Client: A methionine on one of my target's helices sits beside a strand open to pairing. The target is a MIP18 family-like domain-containing protein from the Cyanobacteriota/Melainabacteria group.

Target sequence: MAVPSAEEAPPAAPILPGEITNESLRSSLEKVVDPELHMNIVELGLVYKVEMINLGGPVPDVEVEMTLTSPGCPYGPAIMGQVPMVLKRDYGDAIGEVNVGLTFTPPWDPATMASEDVQFELGIF

Starting minibinder, 94 residues: GSNTIYRAFSREEMERYIEENGDGLFFKLRMEDGRPTISAKTFSSLEEAEEYMEESTEDLSEEEEEELLRMAEEMYEALEEEYRPFFFVLEPRQ

Modelled complex:
Amino acid sequence: MAVPSAEEAPPAAPILPGEITNESLRSSLEKVVDPELHMNIVELGLVYKVEMINLGGPVPDVEVEMTLTSPGCPYGPAIMGQVPMVLKRDYGDAIGEVNVGLTFTPPWDPATMASEDVQFELGIF
Amino acid sequence: GSNTIYRAFSREEMERYIEENGDGLFFKLRMEDGRPTISAKTFSSLEEAEEYMEESTEDLSEEEEEELLRMAEEMYEALEEEYRPFFFVLEPRQ
């Protein structure tokens, strides 16, 4: 008997009631606030990707790609460290490994990446 | 060198923390395509956490290793008051 292929079961790991989605994971990161700007990293446009991966495992792993307002941001490590803390607090054992990568490609551009409310607060028109 | 582990806590302290709290969140700092990356996972057993930390076997240049160690120190200092999990980073092998 062949081991069932992943193609017939797109979600490989069970997702408990409460419906963990890429969108719910991204919304949880609104709890991570940039301490200089006092705005959350999602509305600032610093979160480039939030994605469930390795769906063939017992629970999904989470991949986050993010940037900072500048390469020299002194709060970078603290912001990056809060990401897995918030996700593990919100989802516990329903998610597995959380991976957070820092990139500056593309460079952060708040005029196209931040929410309209943040653009207004930053004086971007 | 293959594995680097940075430790803010003794093994006994980490084991006691897990015993008292049920689990701990462990951070593994690494480079992926030249980009600093955090991998984080919870464990209710220190032995499993140590196996997880030892699975990372990328060769780092001295400059990359130094960057990750500074990042670990900055994370520890910034998160210490609200940080519950013990964390490891790569430590140079002798």

Consultant: Every structure and outcome here is computed, not measured. That methionine is target Met85, contacted by the binder's first strand and third helix. The binder's second strand pairs with target Val98, Val100 and Leu102.

Client: Does Pro36Ser/Ser39His/Lys41Phe improve binding, or is it a liability?

Consultant: It's a predicted liability. Ser36 keeps the backbone bond to target Leu102, and His39 hydrogen-bonds to target Glu97 and Asn99. But Phe41 removes a positive charge beside that glutamate, and binder Tyr52 stops packing there.

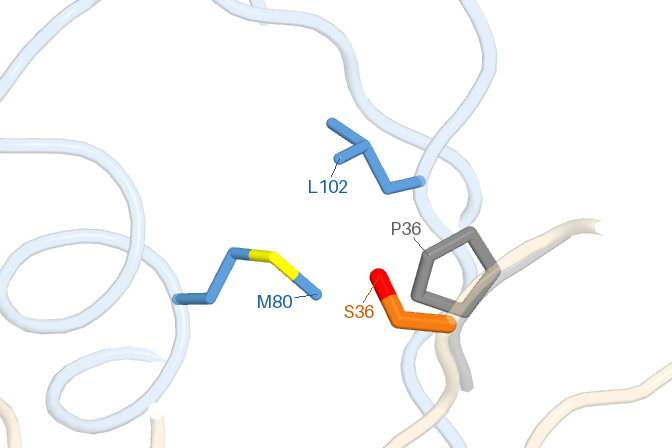
Pro36Ser near target Met80 and Leu102, with the old side chain gray, the new orange and target residues blue. The close-ups each come from a single predicted structure, whose polar contacts are dashed; the description keeps to bonds found in a majority of the models.

Client: Would you expect Leu25Arg/Glu74Tyr to help this binder engage the target?

Consultant: No, it should hinder engagement. Tyr74 still meets target Pro77, but Arg25 and binder Leu79 both leave target Met85. That greasy side chain probably prefers leucine to a charge.

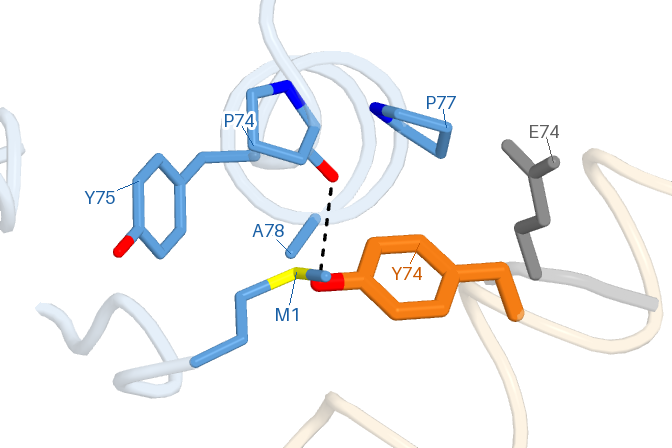
Glu74Tyr near target Pro77 and Ala78.

Client: Say whether Ile38Met/Ser39Met/Ala40Leu raises binding.

Consultant: It doesn't; predicted binding falls sharply, with no reliable placement of the binder. Ile38 and Ala40 normally rest on target Met80 and Pro84, so longer side chains may pry the paired strands apart.

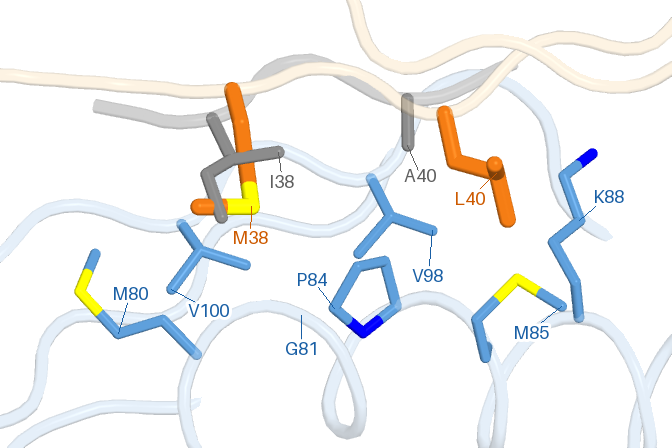
Ile38Met and Ala40Leu near target Met80, Pro84 and Val100.

Client: Before I put Arg30Lys/Ala40Lys/Glu74Arg on the order sheet, tell me: does it hurt binding?

Consultant: Yes, predicted binding suffers badly, and the docking is uncertain. Arg30 only grazes target Asn99 and Glu74 lies against target Pro77, but I suspect Lys40, which brings bulk and charge beside target Pro84.

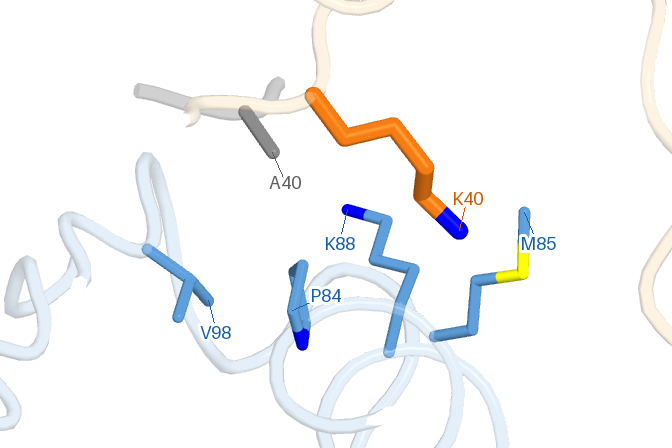
Ala40Lys near target Pro84, Lys88 and Val98.

Client: Is Tyr52Trp/Glu74Pro an improvement or a liability?

Consultant: A predicted improvement, so this candidate becomes the running best. Trp52 retains the hydrogen bond and packing with target Glu97, and Pro74 stays on target Pro77. Binder Ile38 gains target Pro84 and Val100, while Leu25 slips off target Met85. The strand may sit more snugly, though neither mutation earns sole credit.

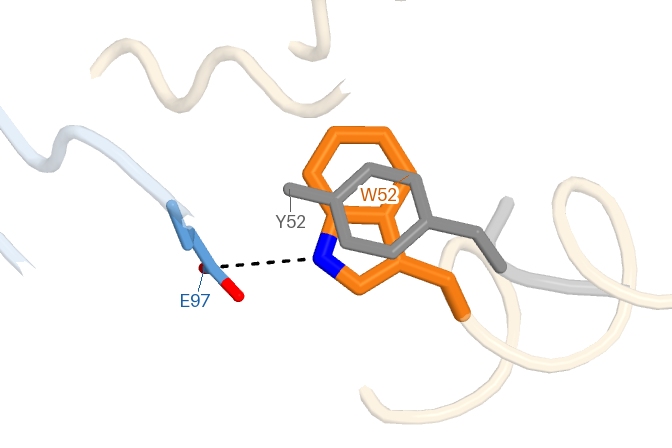
Tyr52Trp beside target Glu97.

Client: Building on that, should Thr37Lys/Met75Asn help engagement?

Consultant: No, it should hinder it. Lys37 gains a salt bridge with target Glu63, but short, polar Asn75 gives up methionine's packing on target Met80 and Gly81. Binder Ile38 also loses its new contacts, so the nonpolar losses may outweigh the bridge.

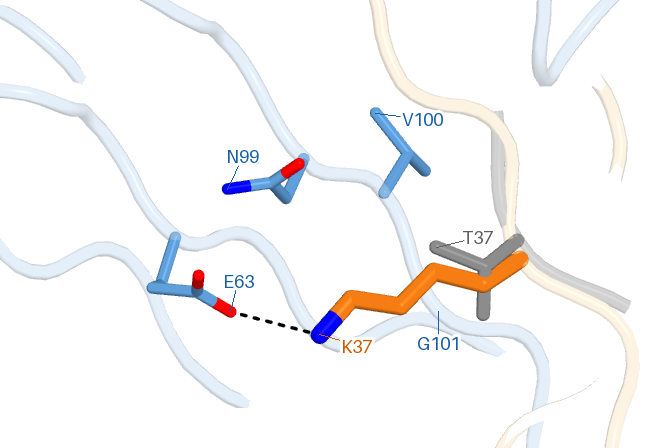
Thr37Lys near target Glu63, Asn99 and Gly101.

Client: Say whether Lys41Asn/Thr42Asp/Met75Gln raises binding.

Consultant: It doesn't; it lowers predicted binding. Asn41 and Asp42 both engage target Lys88, but Asp42 also approaches the like-charged target Asp93. Gln75 loses target Met80 and Gly81, again suggesting that this patch suits methionine better than an amide.

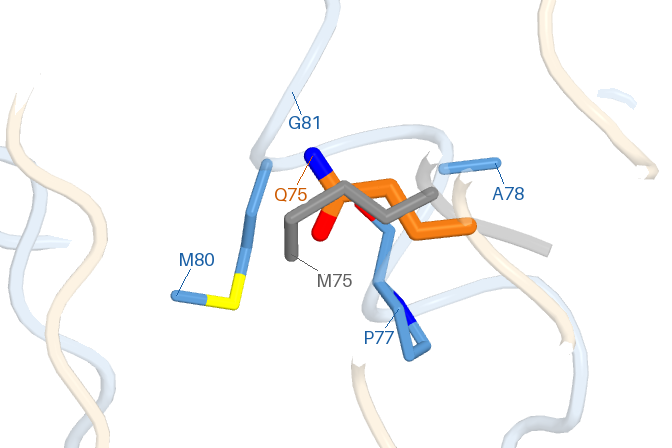
Met75Gln near target Pro77, Met80 and Gly81.

Client: Before I order Ile38Trp/Thr42Trp, does it hurt binding?

Consultant: Yes, severely, in the prediction. Trp42 packs on target Lys88, but Trp38, though keeping its backbone bond and target Met80, loses packing on target Pro84 and Val100. The ring probably fits poorly where isoleucine nestles.

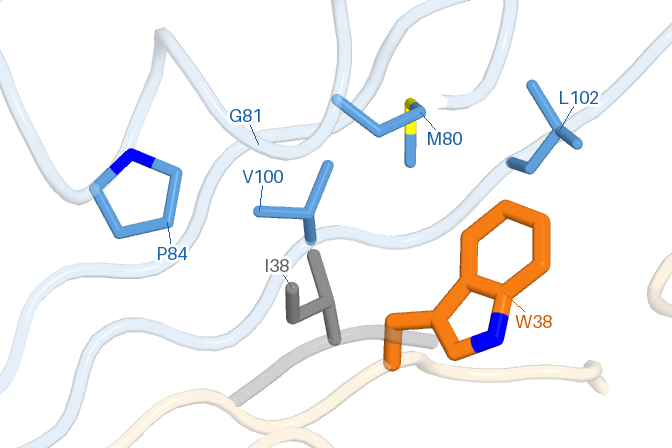
Ile38Trp among target Met80, Pro84 and Val100.

Client: Does Ala40Lys/Leu79Tyr improve binding, or is it a liability?

Consultant: It's a major predicted liability, leaving no trustworthy binding arrangement. In the running best, Ala40 pairs with target Val98 and Leu79 covers target Met85. Lys40 recurs with the same result, strengthening the suspicion of crowding.

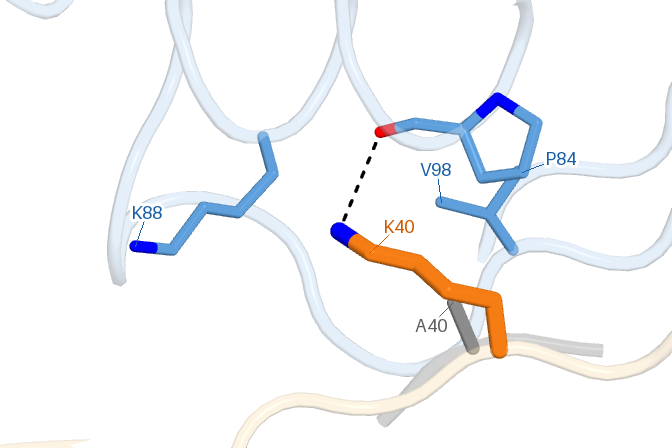
Ala40Lys beside target Pro84, Lys88 and Val98.

Client: Would you expect Pro74Tyr/Met75Tyr to help engagement?

Consultant: No, it should hinder it. Both rings touch target Pro77, but position 75 loses target Gly81, and binder Met71 and Ile38 shed packing. Flexible methionine may follow this helix surface better.

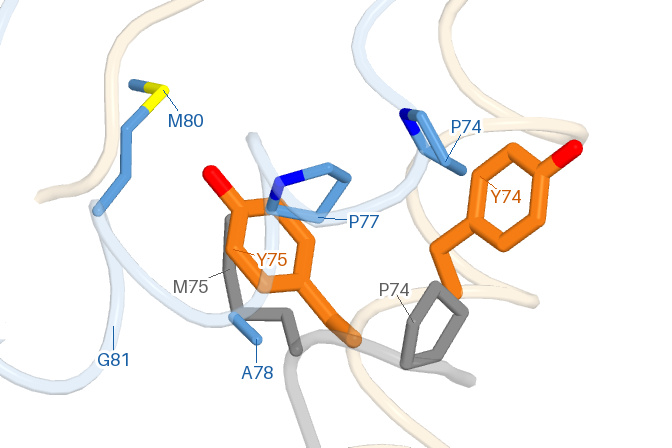
Pro74Tyr and Met75Tyr near target Pro77, Met80 and Gly81.

Client: Say whether Ala40Trp/Trp52His raises binding.

Consultant: It doesn't; predicted binding drops steeply. Trp40 keeps the backbone bond and reaches target Pro84, Met85 and Lys88, but binder Phe27 leaves Met85, perhaps displaced. The smaller His52 hardly reaches target Glu97.

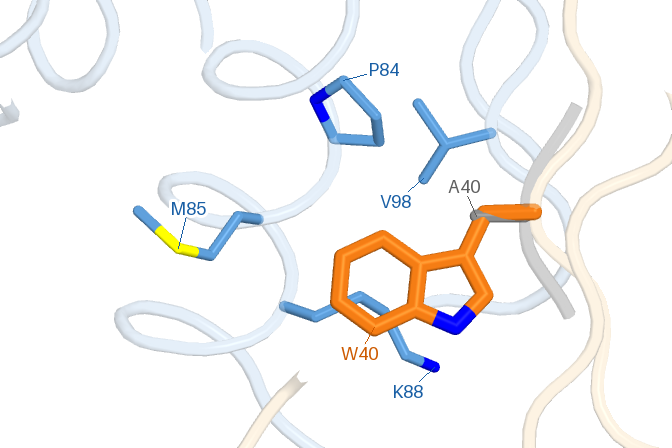
Ala40Trp against target Pro84, Met85 and Lys88.

Client: Before I order Arg30Ser/Tyr83Asp, does it hurt binding?

Consultant: No, it's predicted to be essentially neutral, and the running best stands. Position 30 loses its hydrogen bond to target Asn99, and position 83 its packing on target Met85. Both contacts appear dispensable here.

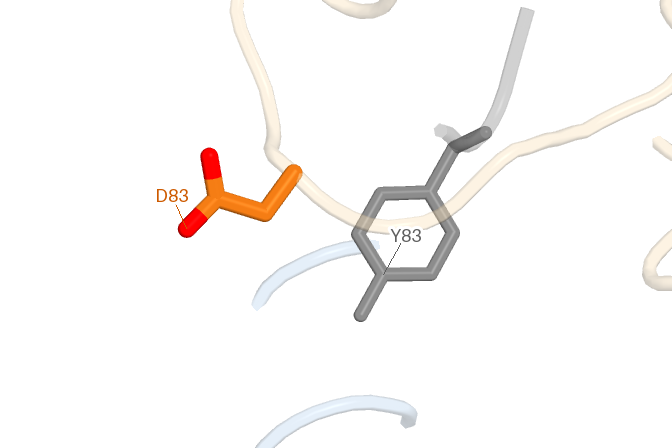
Tyr83Asp, with the old binder overlaid on the new pose and no target residue near enough to draw.

Client: Is Arg35Lys/Ser39Glu/Met71Ile an improvement or a liability?

Consultant: A predicted liability. Lys35 preserves the salt bridge with target Glu65. Glu39, however, trades a hydrogen bond to target Asn99 for likely repulsion from target Glu97, and Ile71 falls short of target Met80.

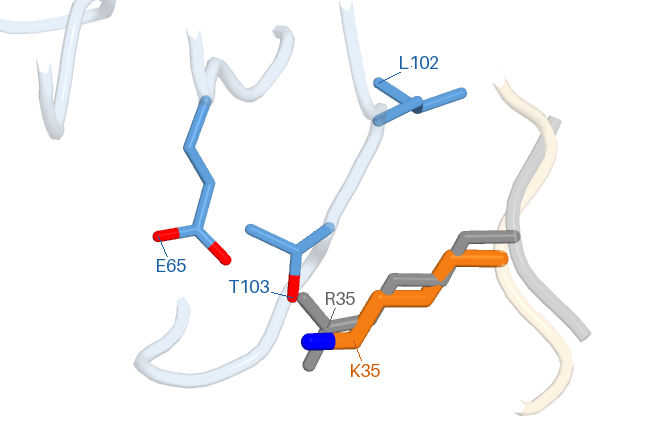
Arg35Lys near target Glu65, Leu102 and Thr103.

Client: Should Pro36Ala/Leu79Phe/Glu80Leu help the binder engage?

Consultant: No, engagement should weaken. Phe79 still covers target Met85, but Ala36 retains only the backbone bond to target Leu102, without proline's packing. Leu80 forfeits contact with target Met85 and a salt bridge with target Arg89.

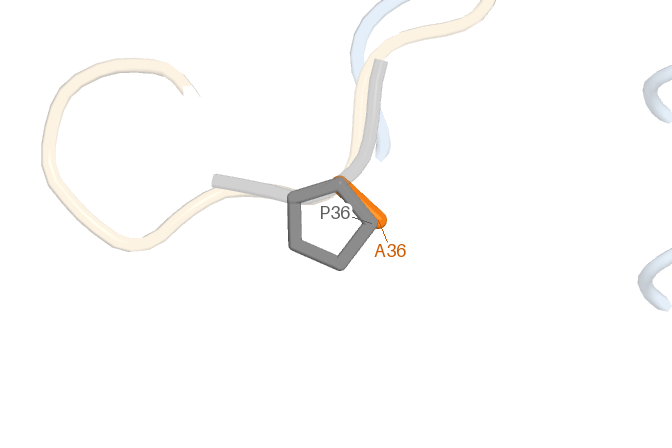
Pro36Ala, with the old binder overlaid on the new pose and no target residue within drawing range.

Client: Say whether Phe27Leu/Ser44Tyr/Glu82Leu raises binding.

Consultant: It does in the prediction, making this the running best. Leu27 keeps target Met85 while releasing Pro84. Two previously unengaged positions join in: Tyr44 hydrogen-bonds to target Asp93, and Leu82 packs on target Gln82. Binder Leu25 and Phe86 also close on Met85. The wider coverage plausibly offsets losing binder Glu80's salt bridge.

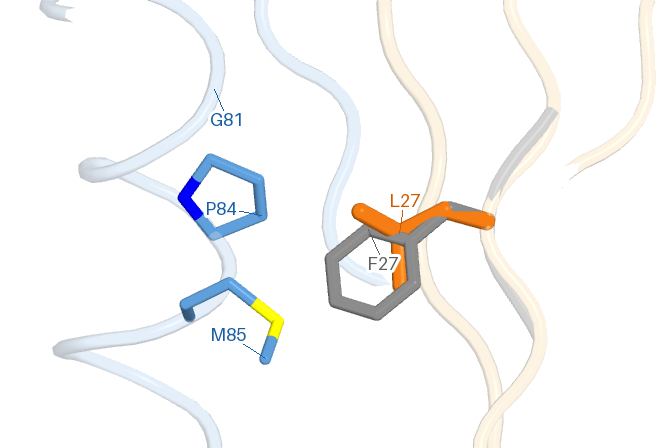
Phe27Leu near target Gly81, Pro84 and Met85.

Client: Before I add Leu25Ile/Pro74Glu/Leu82Lys to that design, does it hurt binding?

Consultant: Yes, predicted binding suffers. Ile25 and Glu74 keep their predecessors' contacts, but Lys82 lets go of target Gln82, which may prefer a nonpolar neighbor. Binder Arg35 also loses its bridge to target Glu65.

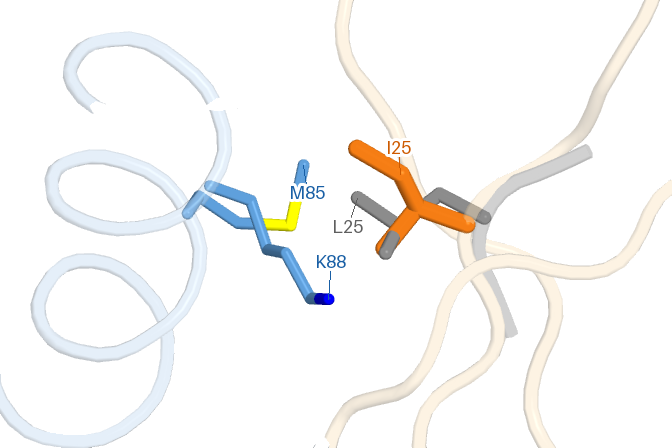
Leu25Ile near target Met85 and Lys88, with the old binder overlaid on the new pose.

Client: Does Leu25Ile/Thr37Val/Met71Phe improve binding, or is it a liability?

Consultant: It's a predicted liability. Ile25 holds target Met85 and Lys88, and Phe71 adds target Met80. But Val37 only brushes target Gly101, where threonine packs, and binder Leu27 and Ile38 lose packing, suggesting a looser fit.

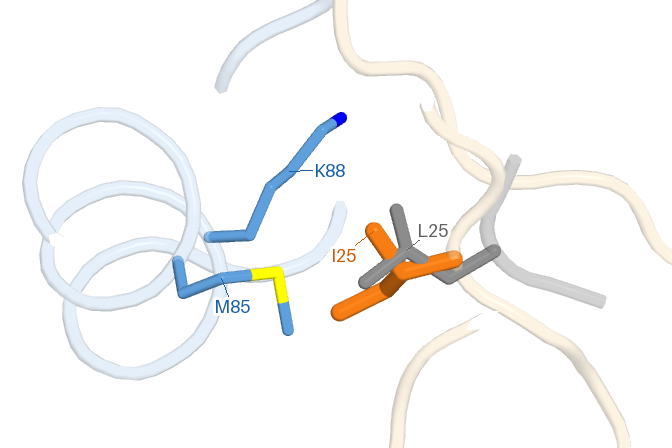
Leu25Ile beside target Met85 and Lys88.

Client: Would you expect Thr42Ile/Met71Phe to help engagement?

Consultant: No, it should hinder it. Ile42 turns a glancing contact into packing on target Lys88 and Gly92, and Phe71 again adds target Met80. These contacts don't explain the decline.

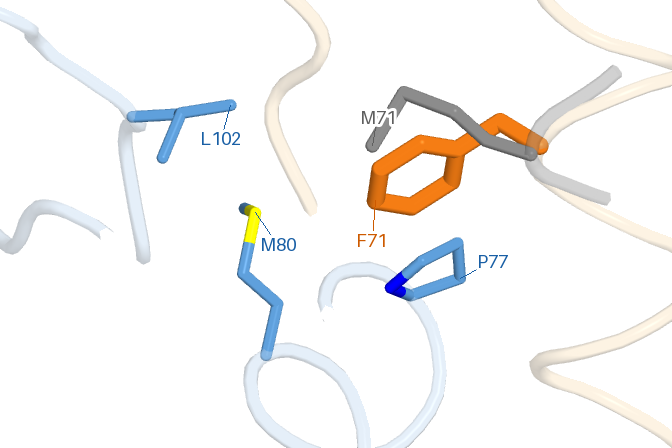
Met71Phe near target Pro77, Met80 and Leu102.

Client: Which design comes out best overall?

Consultant: The one carrying Tyr52Trp/Glu74Pro and Phe27Leu/Ser44Tyr/Glu82Leu. It is predicted to bind better than the start, with a confidently modelled interface.

Final sequence: GSNTIYRAFSREEMERYIEENGDGLFLKLRMEDGRPTISAKTFYSLEEAEEWMEESTEDLSEEEEEELLRMAEPMYEALEELYRPFFFVLEPRQ

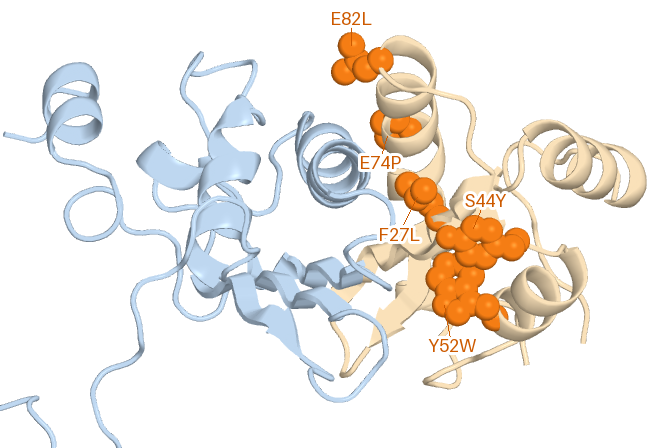
The final complex, target pale blue and binder pale orange, with side chains that differ from the start as orange spheres.

Client: What does this target want from a binder?

Consultant: The predictions favor a strand whose positions 36, 38 and 40 pair with target Leu102, Val100 and Val98, with isoleucine at 38 and little bulk at 40. They favor nonpolar cover on the target helix: binder Leu25, Leu27 and Leu79 around Met85, Met75 across Pro77, Met80 and Gly81, and Leu82 on Gln82. At the acidic edge, binder Lys41 and Trp52 meet target Glu97, Tyr44 meets Asp93, and Arg35 meets Glu65.

Because mutations come in groups, individual preferences remain inferences. Still, the predictions argue against enlarging binder positions 38 or 40, putting polar side chains at 25 or 75, and adding acids near target Asp93 or Glu97.